Biochemist: The target is the N-terminal part of UDP-glucose 6-dehydrogenase, and the binder is an antibody Fv, with each chain numbered sequentially from its first residue.
Target sequence: MAPVQVKKICCIGAGYVGGPTCAVIALKCPDIQVTIVDLNQARVDAWNSPDFALPIYEPGLVDVVKEARGRNLFFSTDVDKGIQEADLIFVSVNTPTKKSGVGAGLLLT
Starting antibody, the first parent sequence: VH: DVQLQESGPGLVKPSQSLSLTCTVTGYSKIDEYSLNWIRQFPGNELEWMGYISLLGRIHYNPSLKSRISITRDTSKNQFFLQLNPVTTEDTATYYCARETGNIYGAAYWGQGTLVTVSA VL: DIKMTQSPSLMSASPGEKVTMTCSASSSLEVVYWYQQKPRSSPKPWIYLTSNLVSGVPARFSGSGSGTSYSLTISSMEAEDAATYYCQQRQSFPDTFGAGTKLEIK

Structure prediction before any mutation:
């Protein structure tokens, strides 16, 4: 089986698991483009806030967003485009716990 | 309030080293934002030379072929460009630029310093 | 490297005219950035994330585009808009700029 080169990841869900997890992927992998998609416009707007009024508090998360956002980390409500362009799709649903992501999954396109 | 100022020699001979300093003032610590070197050739073409991220990661333009070094000194709030060796094709206006937390790309630019490389 | 191609390299517009300039990329992008530069000045951030105006940029400016095709539009030219405009991508190292569009007032 030939190796798969992943250049674009789409993360479905910008909630408590998807947002921070995929932001860290973008930080660690600067050659991979990561787009986090969510239908909730207010949540996407918060992730894109110029003053870093992020919808989730995590120690160090602001620095991750400062380094990666606008370079290889993007937040969008255009779910269809994100899926269509992705080499790899990470599915993350909202959950109240940060220990595990319910519905998180891996889908090659 | 944030100000960037380039300093260094305006004239350098071919085959020598170009060294520039960017001093950042105005409530801005250089390890809180990514810092870029960008140059503009006499024909007005802009070239991104490289950057050092707030986390200390360094990326160089491959076109500079290991001639470039970018470093920072957080105790002096300065960061540095070295280009060695230089040719006349390195004649340009050199800018340092800070990225910002409000996502404008390279939001704060110095005024630029002209470096002429000639014998 | 992602090459950014701006067109036209030079254009003129009368006051009140609609101005559109383009920026194309050799590979698909998520966003571009635009800078305005006047003579003897450093470039200034102008439009970020394709379509958002930097604070203080007049509302007559707009940006649009997706994929490999992007544009900057001035709905009604003013004399102060005469400048050189550069587009930039920052998502694939090395960061790259277009060659610029010089806009003059007639």
């Amino acid at each position: 089986m030939a190796p798969v080169q992943v250049k674009k990841i789409c993360c479905i869900g910008a909630g408590y698991v998807g947002g921070p997890t995929c932001a860290v992927i973008a930080l660690k992998c600067p050659d991979i483009q990561v787009t986090i998609v969510d239908l909730n416009q207010a949540r996407v707007d918060a992730w894109n806030s110029p003053d870093f009024a992020l919808p989730i508090y995590e120690p160090g998360l602001v620095d991750v967003v400062k380094e990666a956002r606008g370079r290889n980390l993007f937040f969008s409500t255009d779910v269809d485009k994100g899926i269509q362009e992705a080499d790899l799709i990470f599915v993350s649903v909202n959950t109240p716990t940060k220990k595990s992501g319910v519905g998180a999954g891996l889908l090659l396109t | 309030d944030v100000q960037l100022q380039e300093s260094g020699p305006g004239l350098v001979k071919p085959s020598q080293s170009l060294s520039l300093t960017c001093t950042v003032t105005g409530y801005s610590k250089i390890d809180e934002y990514s810092l870029n070197w960008i140059r503009q050739f006499p024909g007005n073409e802009l070239e991104w030379m490289g950057y050092i991220s707030l986390l200390g990661r360094i990326h160089y333009n491959p076109s500079l072929k290991s001639r470039i070094s970018i470093t920072r000194d957080t105790s002096k709030n300065q960061f540095f460009l070295q280009l060695n060796p230089v040719t006349t094709e390195d004649t340009a206006t050199y800018y340092c630029a800070r990225e910002t937390g409000n996502i404008y790309g390279a939001a704060y630019w110095g005024q630029g310093t002209l470096v002429t490389v000639s014998a | 490297d992602i090459k950014m191609t701006q067109s036209p390299s030079l254009m003129s517009a009368s006051p009140g005219e609609k101005v559109t300039m383009t920026c194309s990329a050799s590979s698909s992008l998520e966003v571009v950035y635009w800078y305005q530069q006047k003579p003897r000045s450093s470039p200034k951030p102008w439009i970020y994330l394709t379509s958002n105006l930097v604070s203080g940029v007049p509302a007559r400016f707009s940006g649009s585009g997706s994929g490999t095709s992007y544009s900057l539009t001035i709905s009604s030219m003013e004399a102060e808009d005469a400048a050189t405009y550069y587009c930039q991508q920052r998502q694939s190292f090395p960061d790259t700029f277009g060659a610029g569009t010089k806009l003059e007032i007639k």
Structures and binding effects here are all computed, not measured, and any of them could be mistaken. The first mutant has two mutations in heavy-chain CDR-H2: isoleucine in place of Ser53 and isoleucine in place of Leu55. What do the old residues touch, and what happens?

Structural biologist: Ser53 hydrogen-bonds to target Glu67 and packs against it. Leu55 packs on target Leu27 and Glu67, and its backbone also bonds to Glu67. The mutant comes out far behind in the prediction, so the parent sequence stays. The model gives no reliable placement for either isoleucine, so new contacts can't be read. One likely cost is that isoleucine cannot replace serine's hydrogen bond.

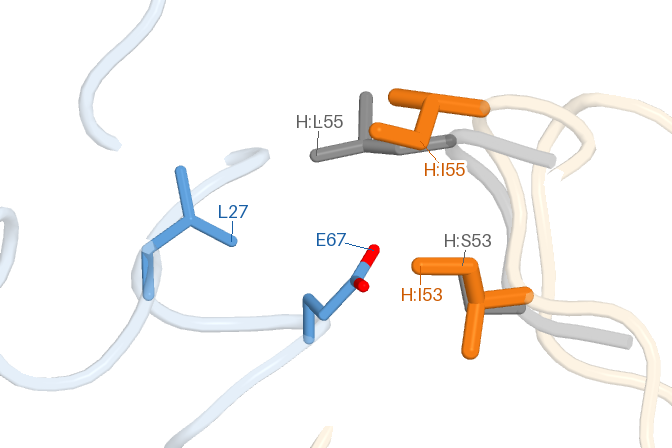
Isoleucine in place of heavy-chain Ser53 and Leu55, laid onto the earlier pose near target Leu27 and Glu67 (old side chains gray, new ones orange, target residues blue). Throughout, dashed lines are the polar contacts of just the one model drawn; the text follows the consensus of the predictions, so the two can differ.

Biochemist: Next, aspartate in place of heavy-chain Gly101 in CDR-H3, with tyrosine in place of light-chain Arg90 in CDR-L3. Gly101 only grazes target Phe52 and Arg69. Arg90 packs on target Arg71 and bonds to it through its backbone, despite the like charges.

Structural biologist: Predicted binding is weaker, and the parent sequence is kept. Asp101 now packs on Phe52, while Tyr90 keeps both the backbone bond and the packing on Arg71. Light-chain Gln91 even gains packing on target Phe74. These contacts don't explain the loss, and the pair can't be split.

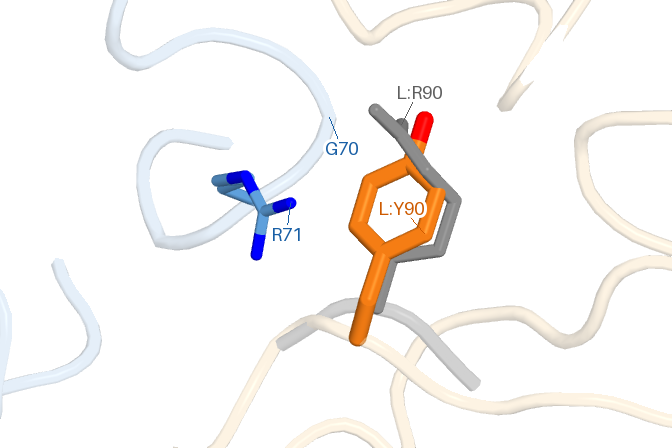
Tyrosine in place of light-chain Arg90, with target Gly70 and Arg71.

Biochemist: Now aspartate in place of heavy-chain Glu99 in CDR-H3, plus tyrosine in place of light-chain Glu30 in CDR-L1. Glu99 forms a salt bridge with target Arg71. Glu30 has one with target Lys8, bonds to Gln33 and packs on Gln33 and Phe74, but sits near the like-charged Glu85.

Structural biologist: The prediction shows roughly no change, so neither mutation is carried forward. Asp99 makes only slight contact with Arg71, perhaps because its side chain is shorter. Tyr30 packs broadly, on target Gln33, Thr35, Phe74 and Lys81, which may offset the lost charge pairs.

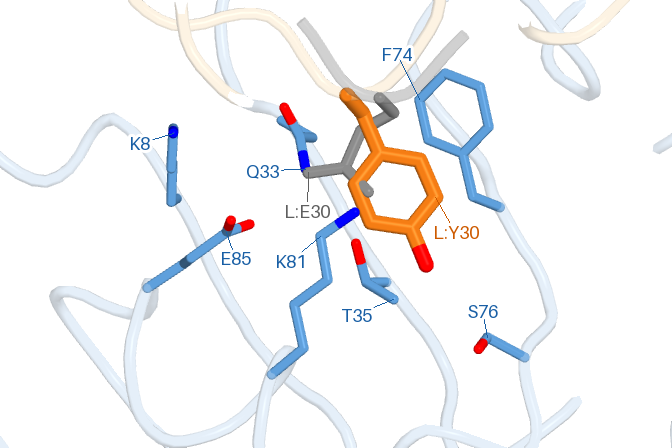
Tyrosine in place of light-chain Glu30, with target Lys8, Gln33, Thr35, Phe74, Ser76, Lys81 and Glu85.

Biochemist: The same light-chain positions again, from the same parent sequence: alanine in place of Glu30 and isoleucine in place of Arg90.

Structural biologist: This mutant comes out ahead in the prediction and becomes the parent sequence, with both mutations. Ala30 still packs on Phe74, and Ile90 keeps the packing and backbone bond to Arg71. Light-chain Ser28 gains a hydrogen bond to Lys8. Both mutations remove a charge lying near a like charge on the target, which may be why, though their shares are unknown.

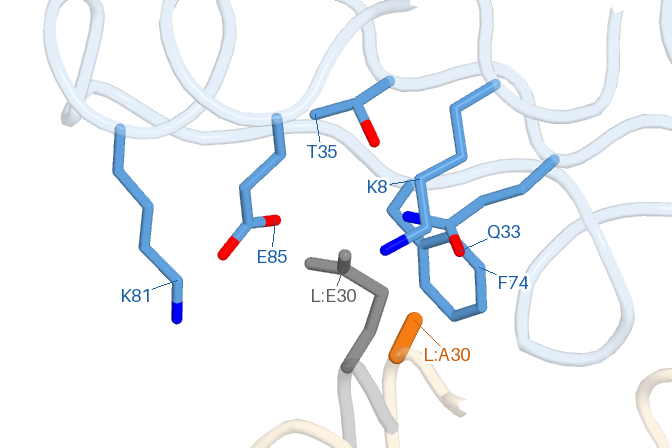
Alanine in place of light-chain Glu30, with target Lys8, Gln33, Thr35, Phe74, Lys81 and Glu85.

Biochemist: In the heavy chain, take isoleucine in place of Leu55 with aspartate in place of Gly101. Leu55 packs on target Leu27 and Glu67, and Gly101 now has a backbone hydrogen bond to Arg69.

Structural biologist: The pair is predicted to weaken binding greatly, and the parent sequence stands. Ile55 keeps Glu67 but loses Leu27, and Ser53 no longer packs on Glu67. Asp101 packs on Phe52 and gains a salt bridge with Arg69, which evidently doesn't make up the difference. Isoleucine's different shape may suit the spot at Leu27 poorly.

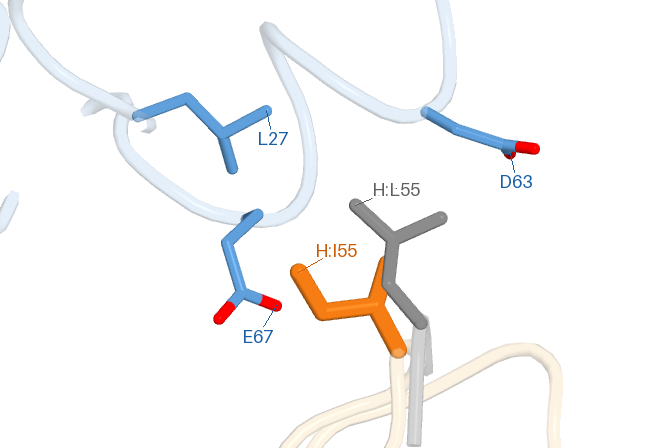
Isoleucine in place of heavy-chain Leu55, with target Leu27, Asp63 and Glu67.

Biochemist: What about arginine in place of heavy-chain Leu54 in CDR-H2, with tryptophan in place of light-chain Tyr33 in CDR-L1? Leu54 packs on target Asp63, Lys66 and Glu67, and Tyr33's side chain bonds to the backbone of Gly70.

Structural biologist: Predicted binding is far weaker, and neither mutation is kept. The model can't place either new side chain dependably. Tryptophan lacks the hydroxyl of tyrosine, so the bond to Gly70 is probably lost, but the arginine may matter as much.

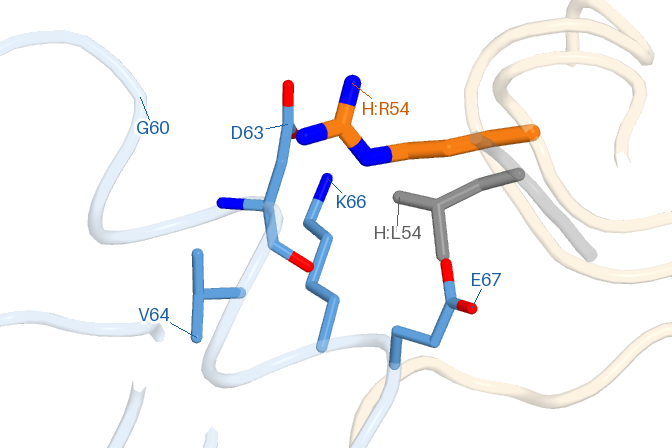
Arginine in place of heavy-chain Leu54, laid onto the earlier pose near target Gly60, Asp63, Val64, Lys66 and Glu67.

Biochemist: Two light-chain mutations next: valine in place of Ala30, which packs on Phe74, and asparagine in place of Phe93 in CDR-L3, which packs on Arg71.

Structural biologist: The mutant comes out behind in the prediction, leaving the parent sequence unchanged. Val30 reaches Gln33 as well as Phe74, but Asn93 holds no steady contact. Elsewhere, Gly101 loses its bond to Arg69, heavy-chain Asn102 its packing on Pro50, and Ser28 its bond to Lys8. Giving up the aromatic ring at position 93 is a plausible cost.

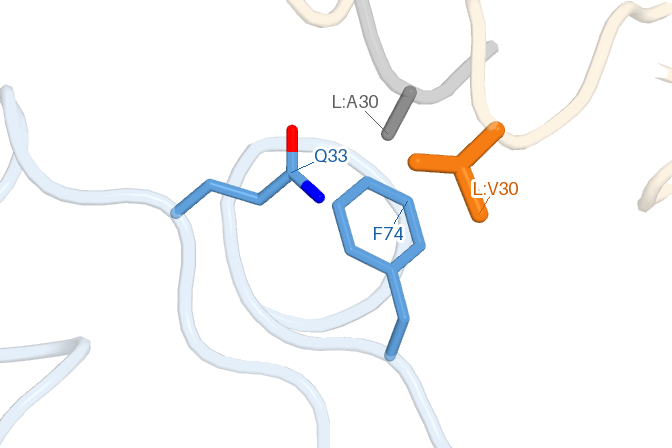
Valine in place of light-chain Ala30, with target Gln33 and Phe74.

Biochemist: Back to the heavy chain: isoleucine in place of Arg57 in CDR-H2 and serine in place of Ile103 in CDR-H3. Arg57 packs on Leu27, bonds to its backbone and forms a salt bridge with Glu67, with Lys28 close by. Ile103 has no steady contact.

Structural biologist: This is expected to hurt binding badly, so the parent sequence remains. Ile57 merely brushes Glu67, and Ser103 lightly meets Arg69 and Gly70. The bonds from Gly101 to Arg69 and Ser28 to Lys8 also go. Uncharged isoleucine can't form arginine's salt bridge, the likeliest reason.

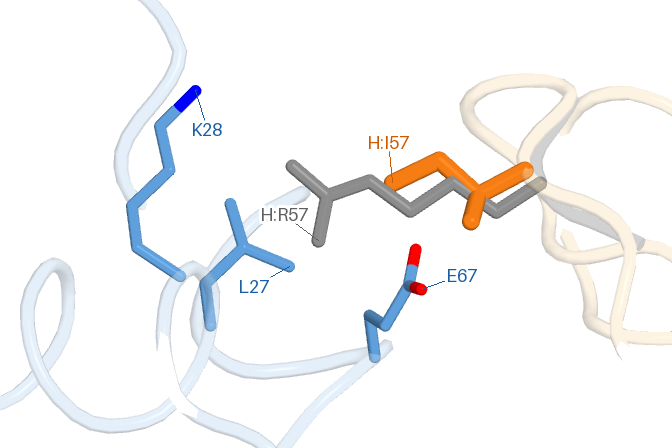
Isoleucine in place of heavy-chain Arg57, with target Leu27, Lys28 and Glu67.

Biochemist: Then leucine in place of Gly101 and threonine in place of Asn102, neighbors in CDR-H3. Gly101 bonds to Arg69 through its backbone, and Asn102 packs on Pro50.

Structural biologist: The mutant falls far behind in the prediction and is set aside. Neither new residue gets a trustworthy placement. Leucine adds bulk where glycine has no side chain, which may crowd the loop.

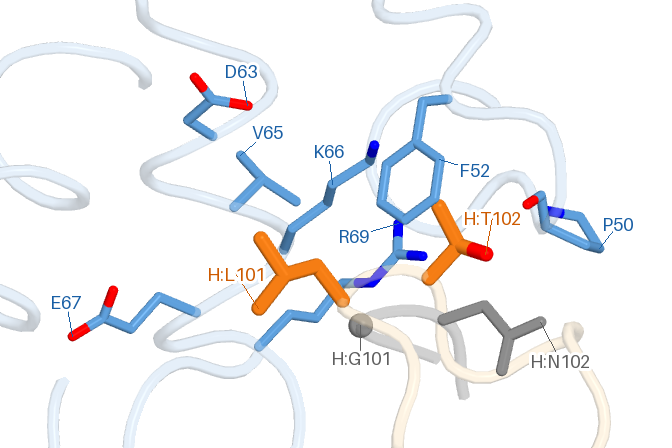
Leucine in place of heavy-chain Gly101 and threonine in place of Asn102, laid onto the earlier pose near target Pro50, Phe52, Asp63, Val65, Lys66, Glu67 and Arg69.

Biochemist: In CDR-H1, aspartate in place of heavy-chain Glu32, which grazes Lys66, and asparagine in place of Ser34, which has no steady contact.

Structural biologist: Predicted binding is stronger, and both mutations enter the parent sequence. Asn34's side chain now bonds to the backbone of Glu67, while Asp32 still only grazes Lys66. Leu55 shifts its packing from Glu67 to Asp63, and Arg57 loses its bond to Leu27. Asparagine's longer polar side chain probably explains the new bond, though the pair was never separated.

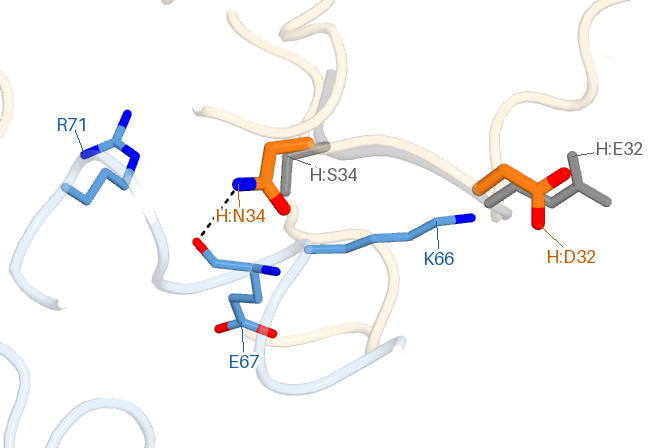
Asparagine in place of heavy-chain Ser34 and aspartate in place of Glu32, with target Lys66, Glu67 and Arg71.

Biochemist: Tryptophan twice: in place of heavy-chain Ile103, now packing on Arg69, and in place of light-chain Asp95 in CDR-L3, which has a salt bridge with Arg71.

Structural biologist: The prediction puts this mutant far behind, and the parent sequence holds. Trp103 finds no steady contact, and Trp95 packs on Arg71 without a charge to pair with it. Around Arg71, the Glu99 salt bridge, the Ile90 backbone bond and the Phe93 packing all disappear. A new Tyr51 bond to Arg71 and other small gains don't compensate. Loss of aspartate's charge is a likely part of it.

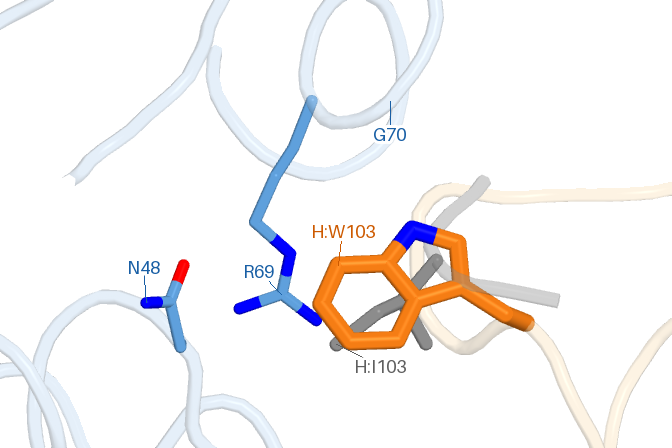
Tryptophan in place of heavy-chain Ile103, with target Asn48, Arg69 and Gly70.

Biochemist: Lysine in place of heavy-chain Ser53 and arginine in place of Leu54? Ser53 still bonds to Glu67, and Leu54 still packs on Asp63, Lys66 and Glu67.

Structural biologist: Binding is predicted to weaken greatly, and neither mutation is adopted. Neither side chain is placed with confidence. Added positive charge near Lys66 could be unfavorable, but acidic Asp63 and Glu67 are also there, so the cause stays open.

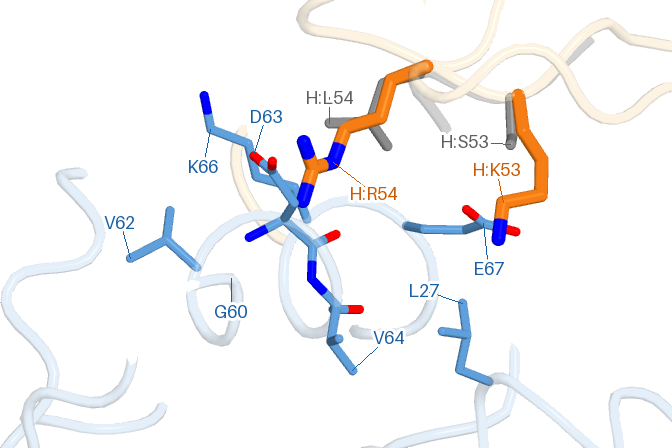
Arginine in place of heavy-chain Leu54 and lysine in place of Ser53, laid onto the earlier pose near target Leu27, Gly60, Val62, Asp63, Val64, Lys66 and Glu67.

Biochemist: Glycine in place of heavy-chain Asp32, which grazes Lys66, with methionine in place of light-chain Ala30, which packs on Phe74.

Structural biologist: The mutant comes out behind in the prediction, so Asp32 and Ala30 remain. Gly32 still grazes Lys66, Met30 packs on both Gln33 and Phe74, and Leu55 regains Glu67. The contacts don't account for the loss; removing a negative charge near Lys66 may contribute.

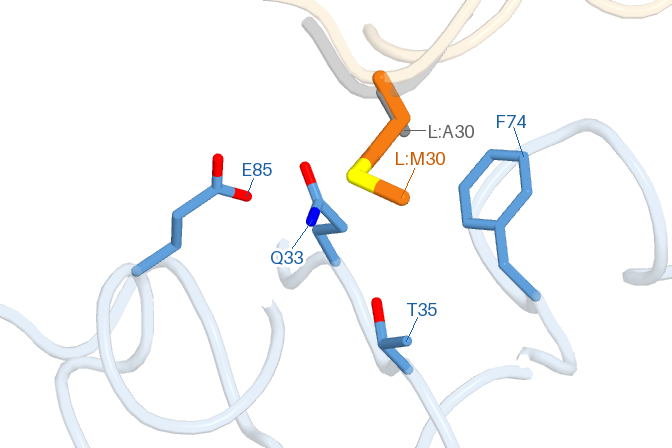
Methionine in place of light-chain Ala30, with target Gln33, Thr35, Phe74 and Glu85.

Biochemist: Now arginine in place of heavy-chain Tyr51 in CDR-H2, which packs on Arg71, and phenylalanine in place of light-chain Leu49 in CDR-L2, which grazes Gly70 and Phe74.

Structural biologist: Predicted binding is much weaker, and the parent sequence is retained. Arg51 still packs on Arg71, but with like charges close together, a probable penalty. Phe49 packs on Gly70. Asn34 loses its bond to Glu67 and Phe93 its packing on Arg71, despite gains at Leu55 and Gly101.

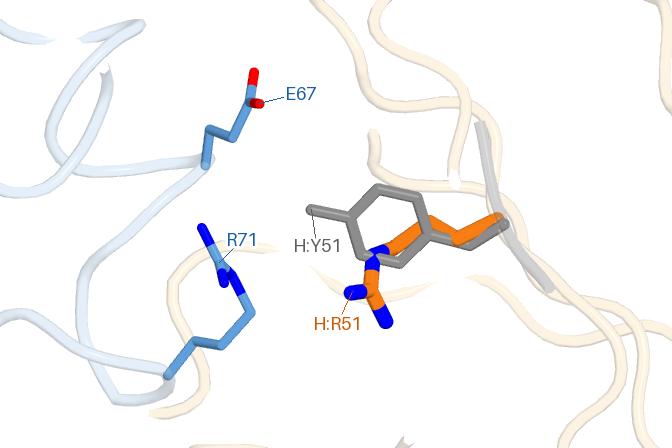
Arginine in place of heavy-chain Tyr51, with target Glu67 and Arg71.

Biochemist: Valine in place of heavy-chain Ile30 in CDR-H1, which has no steady contact, and glutamate in place of Asn102, which now grazes Glu67, Arg69 and Gly70.

Structural biologist: The mutant is predicted to strengthen binding, and both mutations join the parent sequence. Val30 still makes no steady contact, while Glu102 packs on Pro50. Phe93 lets go of Arg71. A negative charge in the neighborhood of Arg69 may help, although no salt bridge appears.

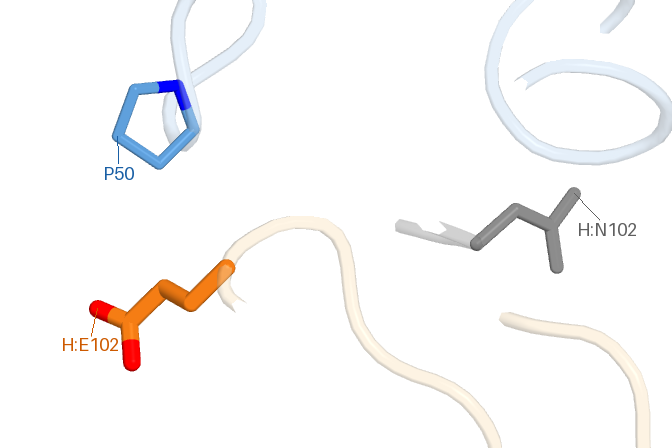
Glutamate in place of heavy-chain Asn102, with the old binder laid onto the new pose at target Pro50.

Biochemist: Proline in place of heavy-chain Tyr33 in CDR-H1, with glutamate in place of Tyr51. Tyr33 packs on Phe52 and Lys66, and Tyr51 on Arg71.

Structural biologist: The pair is expected to hurt binding severely, and the parent sequence stays. Pro33 keeps Lys66 but loses Phe52, probably for want of an aromatic ring. Glu51 gains a salt bridge with Arg71, and Phe93 returns to it. Meanwhile, Asp32 loses a backbone bond to Lys66, and Leu54 its packing on Glu67.

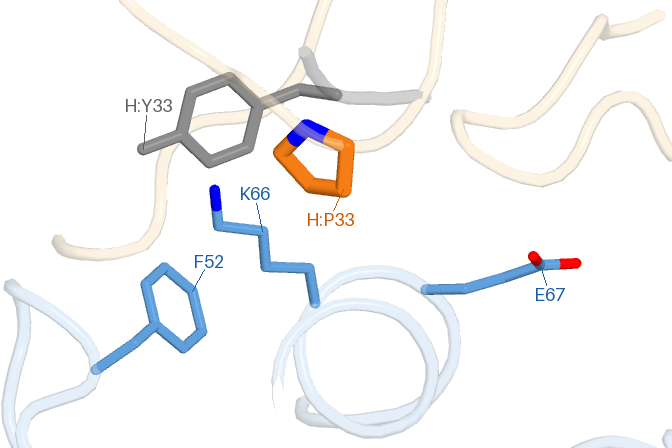
Proline in place of heavy-chain Tyr33, with target Phe52, Lys66 and Glu67.

Biochemist: And methionine in place of heavy-chain Gly101, with tyrosine in place of light-chain Gln91 in CDR-L3? Gly101 has its backbone bond to Arg69, and Gln91's side chain bonds to Gln33.

Structural biologist: It comes out far behind in the prediction, and neither mutation is kept. Met101 packs on Phe52, Lys66 and Arg69, Tyr91 packs on Gln33, and heavy-chain His59 gains Pro30. Yet both original hydrogen bonds are gone, as is Glu102's packing on Pro50. Those lost bonds may outweigh the added packing.

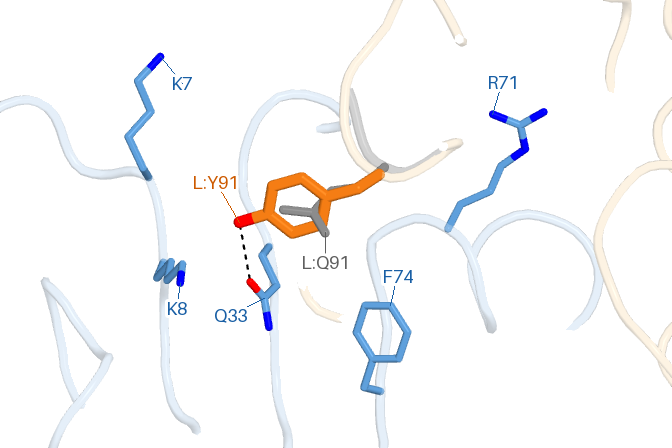
Tyrosine in place of light-chain Gln91, with target Lys7, Lys8, Gln33, Arg71 and Phe74.

Biochemist: Which sequence finishes as the best?

Structural biologist: The one carrying valine 30, aspartate 32, asparagine 34 and glutamate 102 in the heavy chain, and alanine 30 and isoleucine 90 in the light chain. Its predicted binding is far stronger than the starting antibody's.
Best sequence: VH: DVQLQESGPGLVKPSQSLSLTCTVTGYSKVDDYNLNWIRQFPGNELEWMGYISLLGRIHYNPSLKSRISITRDTSKNQFFLQLNPVTTEDTATYYCARETGEIYGAAYWGQGTLVTVSA VL: DIKMTQSPSLMSASPGEKVTMTCSASSSLAVVYWYQQKPRSSPKPWIYLTSNLVSGVPARFSGSGSGTSYSLTISSMEAEDAATYYCQQIQSFPDTFGAGTKLEIK

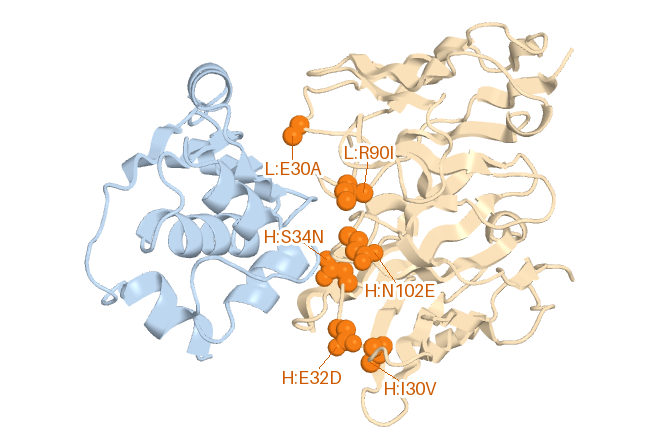
The whole final complex, with the target pale blue, the binder pale orange and the side chains that differ from the start as orange spheres.

Biochemist: So what does this target want from a binder?

Structural biologist: The predictions favor a heavy chain that fits the stretch from Asp63 to Arg71. In CDR-H2 that means a small polar Ser53 for Glu67, leucine at 54 and 55, and a positive Arg57 to pair with Glu67. Aromatic Tyr33 and Tyr51 suit Phe52 and Arg71, and Asn34 adds a bond to Glu67's backbone. In CDR-H3, Gly101 is best left without a side chain: aspartate, leucine and methionine all sit in losing mutants. Glu102 is favored beside Pro50, and an acid at 99 suits Arg71.

In the light chain, a small Ala30 against Phe74 and an uncharged Ile90 against Arg71 are favored. Tyr33, Gln91 and Asp95 are best kept for their polar or charged contacts.

What to avoid is extra positive charge facing Arg71, and bulk or extra packing gained at the price of an existing hydrogen bond or salt bridge. Every mutant here carries two mutations, so each position's share remains an inference.